# An antibody Fv against a helix-hairpin-helix domain

Our starting design was an antibody Fv, modelled against one face of a helix-hairpin-helix DNA-binding motif class 1 domain-containing protein from candidate division Zixibacteria. Nothing was measured in a lab: every structure and every effect was computed.

Target: MSNSQNENRSQDPEFRTSSIHQNPRKKKIDLNSASASELQLLPQIGPALSQRIIDYRKTKGKFQKIEDLMKVSGIGPKTFEKIKDLIIVK

Starting design: VH: QVQLQQSAAELARPGASVKMSCKASGYTFTSYFMHWIKQRPGQGLEWIGYILASIDLTEYNQKFRDKTTLTADKSSSTAYMQLSSLTSEDSAVYYCARMGLTSLSFDYWGQGTLVTVSA VL: QAVVTQESALTTSPGETVTLTCRSSTGAITDEITVNWVQEKPDHLFTGLIGGENKRVPGVPARFSGSLIGDKAALTITGAQTEDEAIYFCALQHENGVVFGGGTKLTVL

Numbering runs sequentially along each chain. Binder residues carry VH or VL, and all others belong to the target.

VH CDR-H2 lay along K65 and the helical stretch from E67 to K71, while VH F33 rested on M70 and P77. VH CDR-H3 covered P77, F80 and their neighbours, and the VL loops made hydrogen bonds around K78. Each trial edited the parent sequence, meaning the best design so far.

## Trial 1

We began with VH L104I and VL E32L. The leucine had rested against P77, K78 and E81, and the glutamate had made a backbone hydrogen bond to K78. With both introduced, the predicted verdict for binding was impairment.

VH I104 kept only P77 and E81, and VL L32 merely grazed Q44 and K78. Both edits loosened the hold on K78, which may explain the loss.

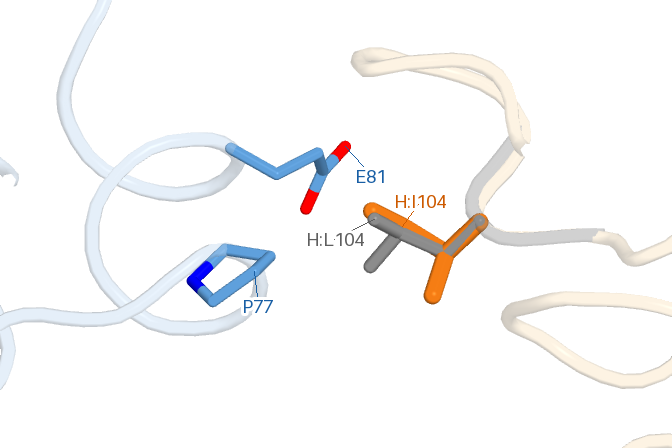
VH L104I beside target P77 and E81, with the old side chain gray, the new one orange and target residues blue. Only one of the repeated predictions is pictured each time, with dashes for its possible hydrogen bonds; some don't hold up in repeat predictions, and the text doesn't count them.

## Trial 2

Next came VH L104V, at the leucine spanning P77, K78 and E81, and VL E95S, at a glutamate hydrogen-bonded to G76 and T79. The pair was expected to lower affinity sharply.

No reliable arrangement of the complex emerged. Both replacements were shorter and perhaps could not reach the old partners.

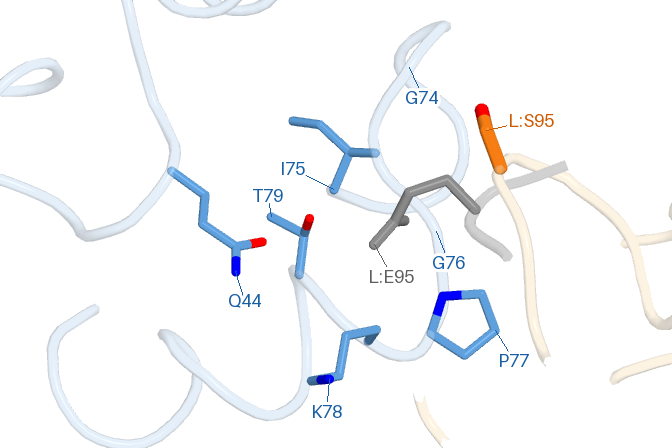
VL E95S laid onto the parent's pose, near target G76, P77, K78 and T79.

## Trial 3

VH I55D and VH L57F altered an isoleucine lying against E67, D68 and K71 and a leucine touching M70. The takeaway was that predicted binding deteriorated severely.

The binder's placement became uncertain. An aspartate beside two target acids would plausibly be repelled, though the bulkier phenylalanine could share the blame.

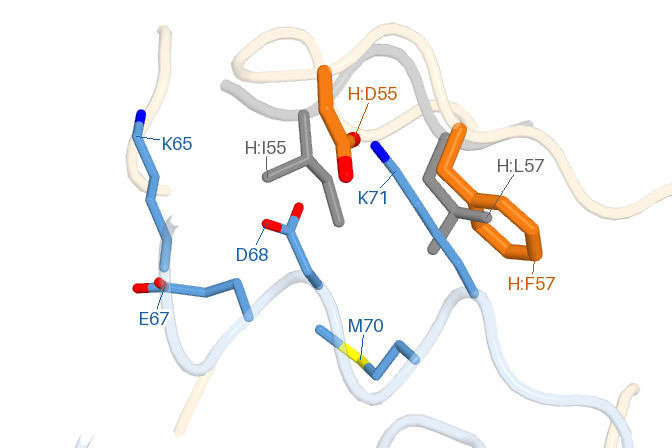
VH I55D and VH L57F laid onto the parent's pose, near target E67, D68, M70 and K71.

## Trial 4

Here the edits were VH L52F, VH L101I and VL N96H. The old residues had, respectively, brushed M70, leaned on F80 and made no lasting contact. With these three, modelled binding came out stronger than for the parent sequence, and all were carried forward.

VH F52 now covered E67 and M70, VH I101 stayed on F80, and VL H96 met G74 and hydrogen-bonded to its backbone. VH S54 and VH I55 also gained contacts with K65. The larger rings probably filled unused space, although no single edit could be credited.

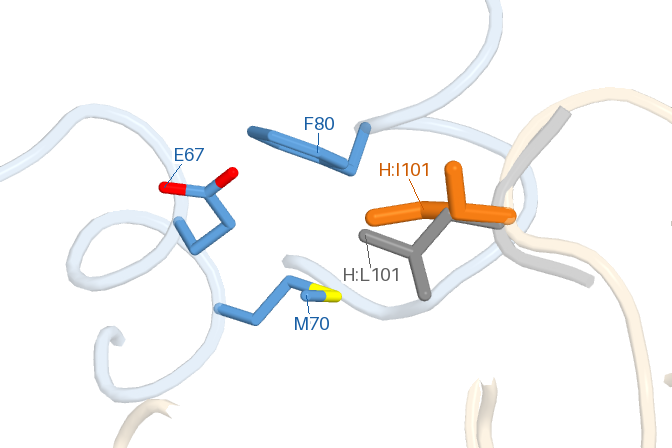
VH L101I with target E67, M70 and F80.

## Trial 5

VH F52R replaced the ring on E67 and M70, and VH L57W replaced the leucine beside M70. Carrying both, the binder formed a predicted interaction far weaker than the parent's.

It found no dependable position on the target. Arginine may have made a poor cover for methionine, or tryptophan may have crowded the site.

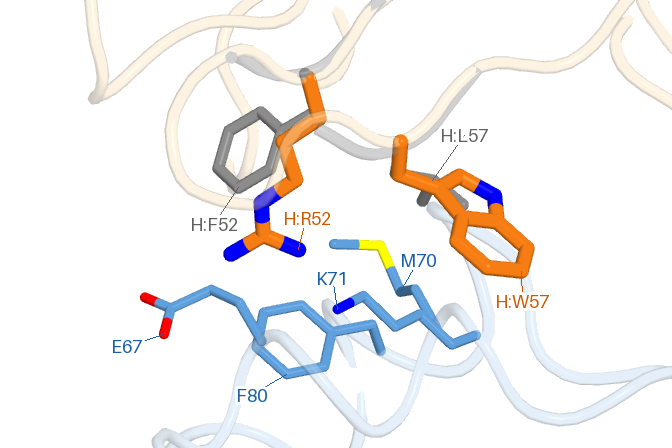
VH F52R and VH L57W laid onto the parent's pose, near target E67, M70, K71 and F80.

## Trial 6

We turned to VH S54K, VH T102S and VH F106L. The serine had hydrogen-bonded to K65, the threonine had touched and hydrogen-bonded to K84, and the phenylalanine had no steady target partner. The thing to note was that computed binding went up, so this became the parent sequence.

VH K54 lay along K65 and E67 and formed a salt bridge with E67. VH S102 kept the bond to K84, VH L106 stayed off the target, and VH I55 lost K65. The new charge pair was the likeliest explanation, but it was not tested alone.

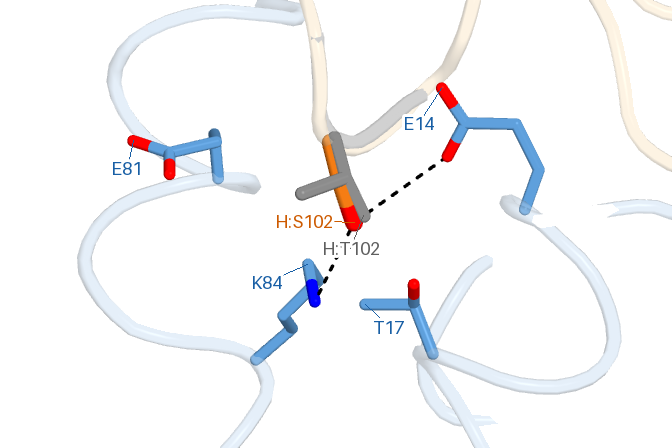
VH T102S with target E14, T17, E81 and K84.

## Trial 7

VH L104H and VL E95L changed the leucine over P77, K78 and E81 and the glutamate bonded to G76 and T79. Once they were introduced, the computed verdict was severe impairment.

The complex could not be placed with confidence. A greasy contact had become polar and a hydrogen-bond acceptor had become greasy, and either mismatch might have sufficed.

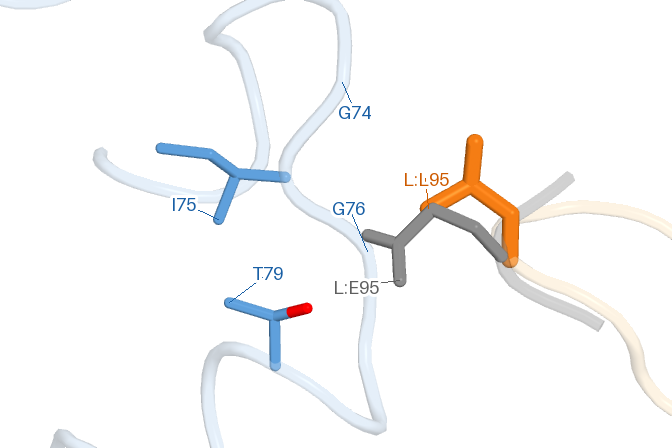
VL E95L with target G74, I75, G76 and T79.

## Trial 8

VH Y50F removed a hydroxyl from a ring on P77, while VH L57Q replaced a leucine now touching M70 and K71. Together they were expected to reduce affinity greatly.

VH F50 still touched P77. VH Q57 kept K71 but traded packing against M70 for a hydrogen bond to its backbone. VH I55 gained K65 and lost its backbone bond to K71. A polar amide perhaps covered methionine poorly, though the missing hydroxyl could also have mattered.

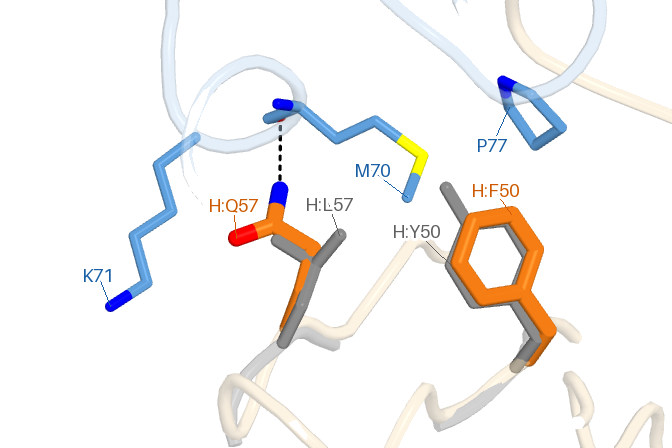
VH L57Q and VH Y50F with target M70, K71 and P77.

## Trial 9

This trial combined VH F29W, VH F52Y and VH I55R. The first site had no regular target contact, the second covered E67 and M70, and the third met E67, D68 and K71. The takeaway here was a steep fall in predicted binding.

No trustworthy complex resulted. Designs with either charge at VH 55 had now fared badly, suggesting that this spot between acids and lysines prefers a compact nonpolar residue.

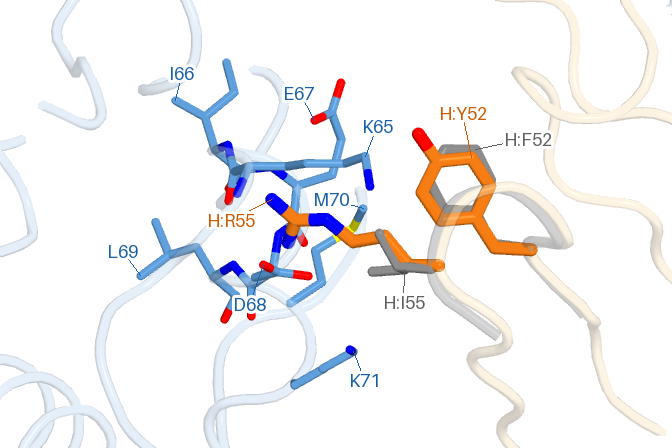
VH I55R and VH F52Y laid onto the parent's pose, near target E67, D68, M70 and K71.

## Trial 10

Next were VH T28Y, at a residue without steady contacts, VH I101N, at the partner of F80, and VL E95T, at the partner of G76 and T79. With them, modelled binding came out much weaker than the parent's.

The binding geometry was left unresolved. Asparagine probably suited the F80 ring poorly, and threonine may have fallen short of the glutamate's hydrogen bonds.

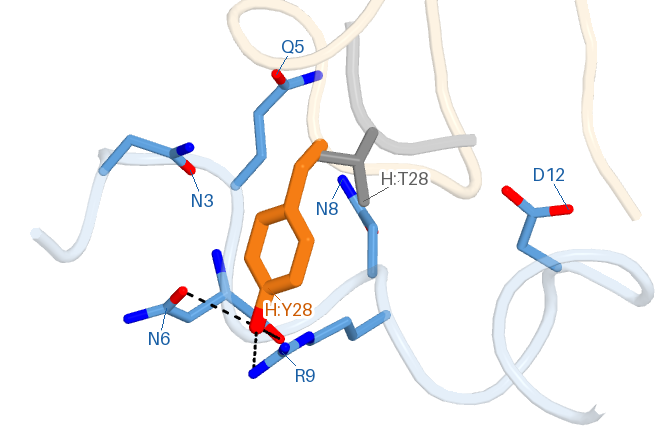
VH T28Y with target N3, Q5, N6, N8, R9 and D12.

## Trial 11

VH F29T changed a residue with no lasting target contact, and VH I101L restored the original side chain against F80. Carrying these, the binder formed a computed interaction that roughly matched the parent's, and the parent sequence was retained.

VH T29 stayed off the target and VH L101 sat on F80. Either isomer seemed adequate there, hinting that the gain in trial 4 came from its other edits.

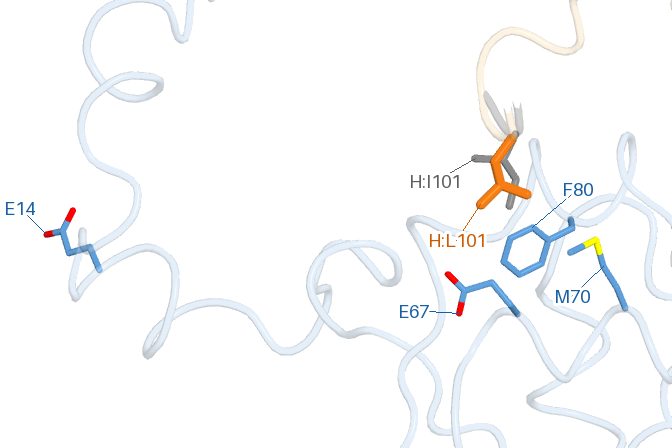
VH I101L with target E14, E67, M70 and F80.

## Trial 12

VH G26D and VH G100Y replaced two glycines without steady contacts, and VH I101R replaced the isoleucine on F80. Of note, predicted binding went down a long way.

The binder shifted. VH Y100 reached D12 and the E14 backbone, while VH R101 left F80 to pair with E81, close to the like charge of K84. VH S102 lost its bond to K84, and VH L104 lost P77 and E81. The new salt bridge apparently could not repay the lost packing.

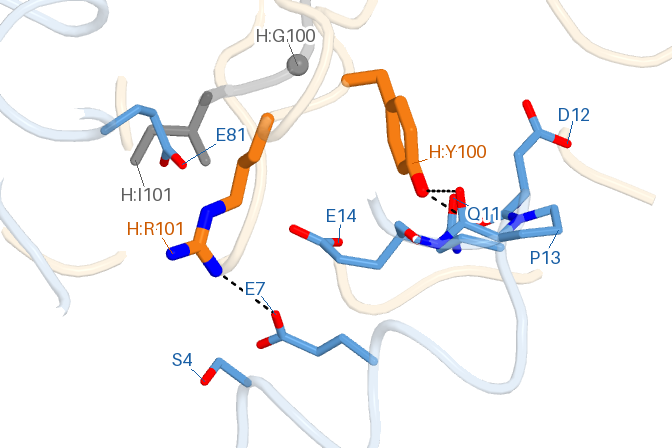
VH I101R and VH G100Y with target D12, P13, E14 and E81.

## Trial 13

We then had VH Y27L, at a site without a regular partner, VH L104F, over P77, K78 and E81, and VL E95K, beside G76 and T79. With these introduced, the modelled verdict was heavy impairment.

VH F104 kept all three partners, but VL K95 held none. The binder moved, and VH Y50 and VH M99 came off P77. Lysine cannot accept hydrogen bonds as glutamate does, which may have contributed, as may the larger ring.

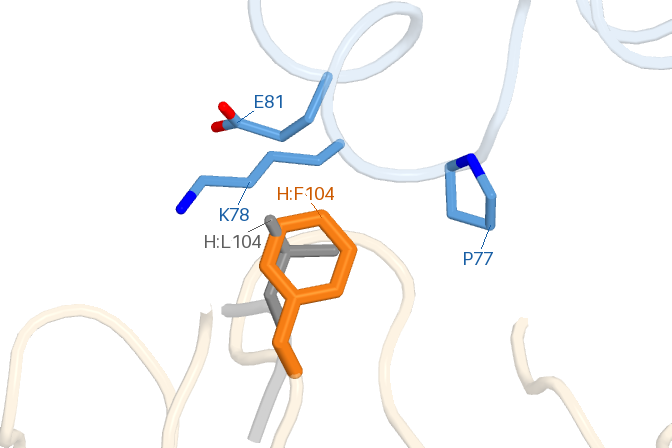
VH L104F with target P77, K78 and E81.

## Trial 14

VH I55V shortened the side chain against E67, D68 and K71, and VL G97L replaced a glycine with no consistent contact. The pair was expected to raise affinity, and both edits were kept.

VH V55 retained those partners and the backbone bond to K71, and added K65. VL L97 stayed off the target. VL E53 left the like-charged E81 for a salt bridge with K78, while the hydrogen bonds from VL T34 to K78 and VL E95 to G76 disappeared. Better charge pairing may have helped, but the contacts did not show which edit brought it about.

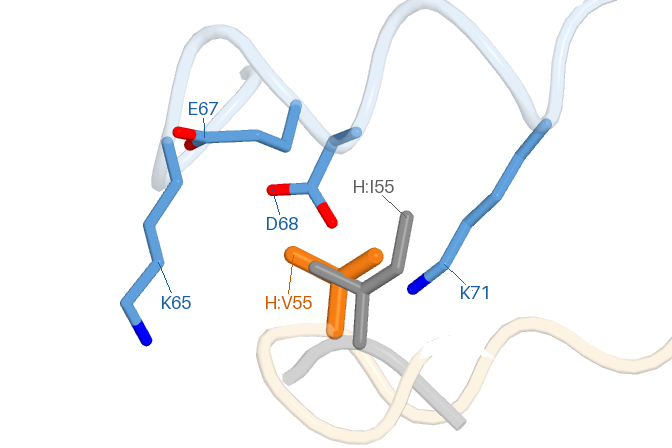
VH I55V with target K65, E67, D68 and K71.

## Trial 15

VH M99V, VL D31R and VL I33Q changed a methionine on P77, an aspartate with a backbone bond to K78, and an isoleucine skimming K78. The takeaway was that computed binding deteriorated drastically.

The model gave no convincing placement. Arginine near K78 could have been repelled, and valine may have been too short to reach P77.

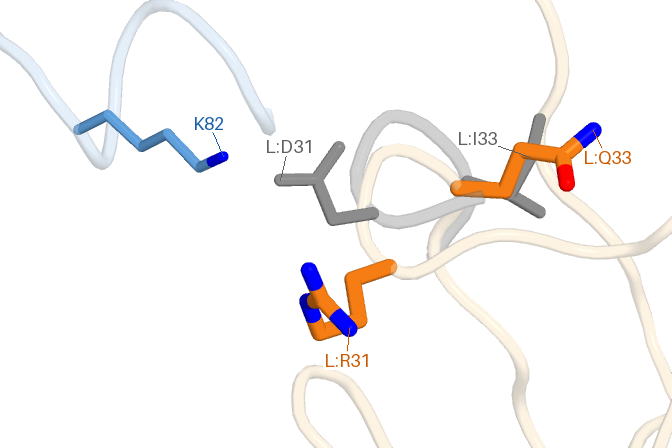
VL D31R and VL I33Q laid onto the parent's pose, near target K82.

## What this target wants

The best design came from trial 14, with a confidently modelled interface and far better predicted binding than the start. It carried VH L52F, S54K, I55V, L101I, T102S and F106L, together with VL N96H and G97L.

Final design: VH: QVQLQQSAAELARPGASVKMSCKASGYTFTSYFMHWIKQRPGQGLEWIGYIFAKVDLTEYNQKFRDKTTLTADKSSSTAYMQLSSLTSEDSAVYYCARMGISSLSLDYWGQGTLVTVSA VL: QAVVTQESALTTSPGETVTLTCRSSTGAITDEITVNWVQEKPDHLFTGLIGGENKRVPGVPARFSGSLIGDKAALTITGAQTEDEAIYFCALQHEHLVVFGGGTKLTVL

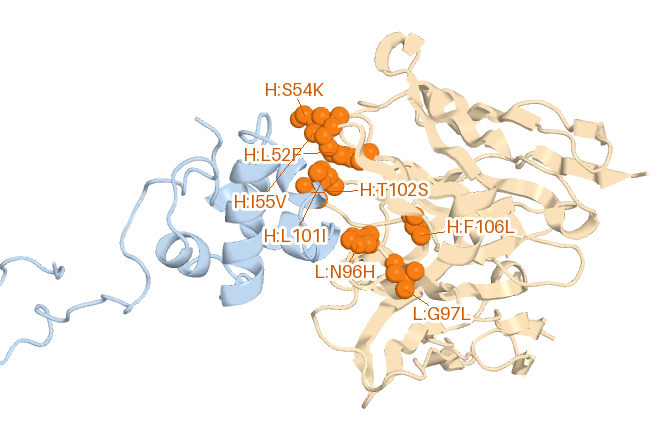
The whole final complex, with the target pale blue, the binder pale orange and side chains that differ from the start as orange spheres.

Because edits always came in groups, preferences at single positions remain inferences. The predictions favored a nonpolar cover over M70, P77 and F80: phenylalanine at VH 33 and 52, leucine at VH 57 and 104, methionine at VH 99, and isoleucine or leucine at VH 101. VH 55 suited a compact branched residue such as valine.

Around that core, they favored matched charges and polar groups: VH K54 facing E67, a small hydroxyl at VH 102 for K84, and VL D31 and VL E53 near K78. Glutamate also seemed worth keeping at VL 95. Every design that replaced it fared much worse, although in the final complex it only rested against G74.

The predictions argued against charge at VH 55, large rings or glutamine at VH 57, polar residues at VH 101, replacing VH L104, and adding positive charge near K78.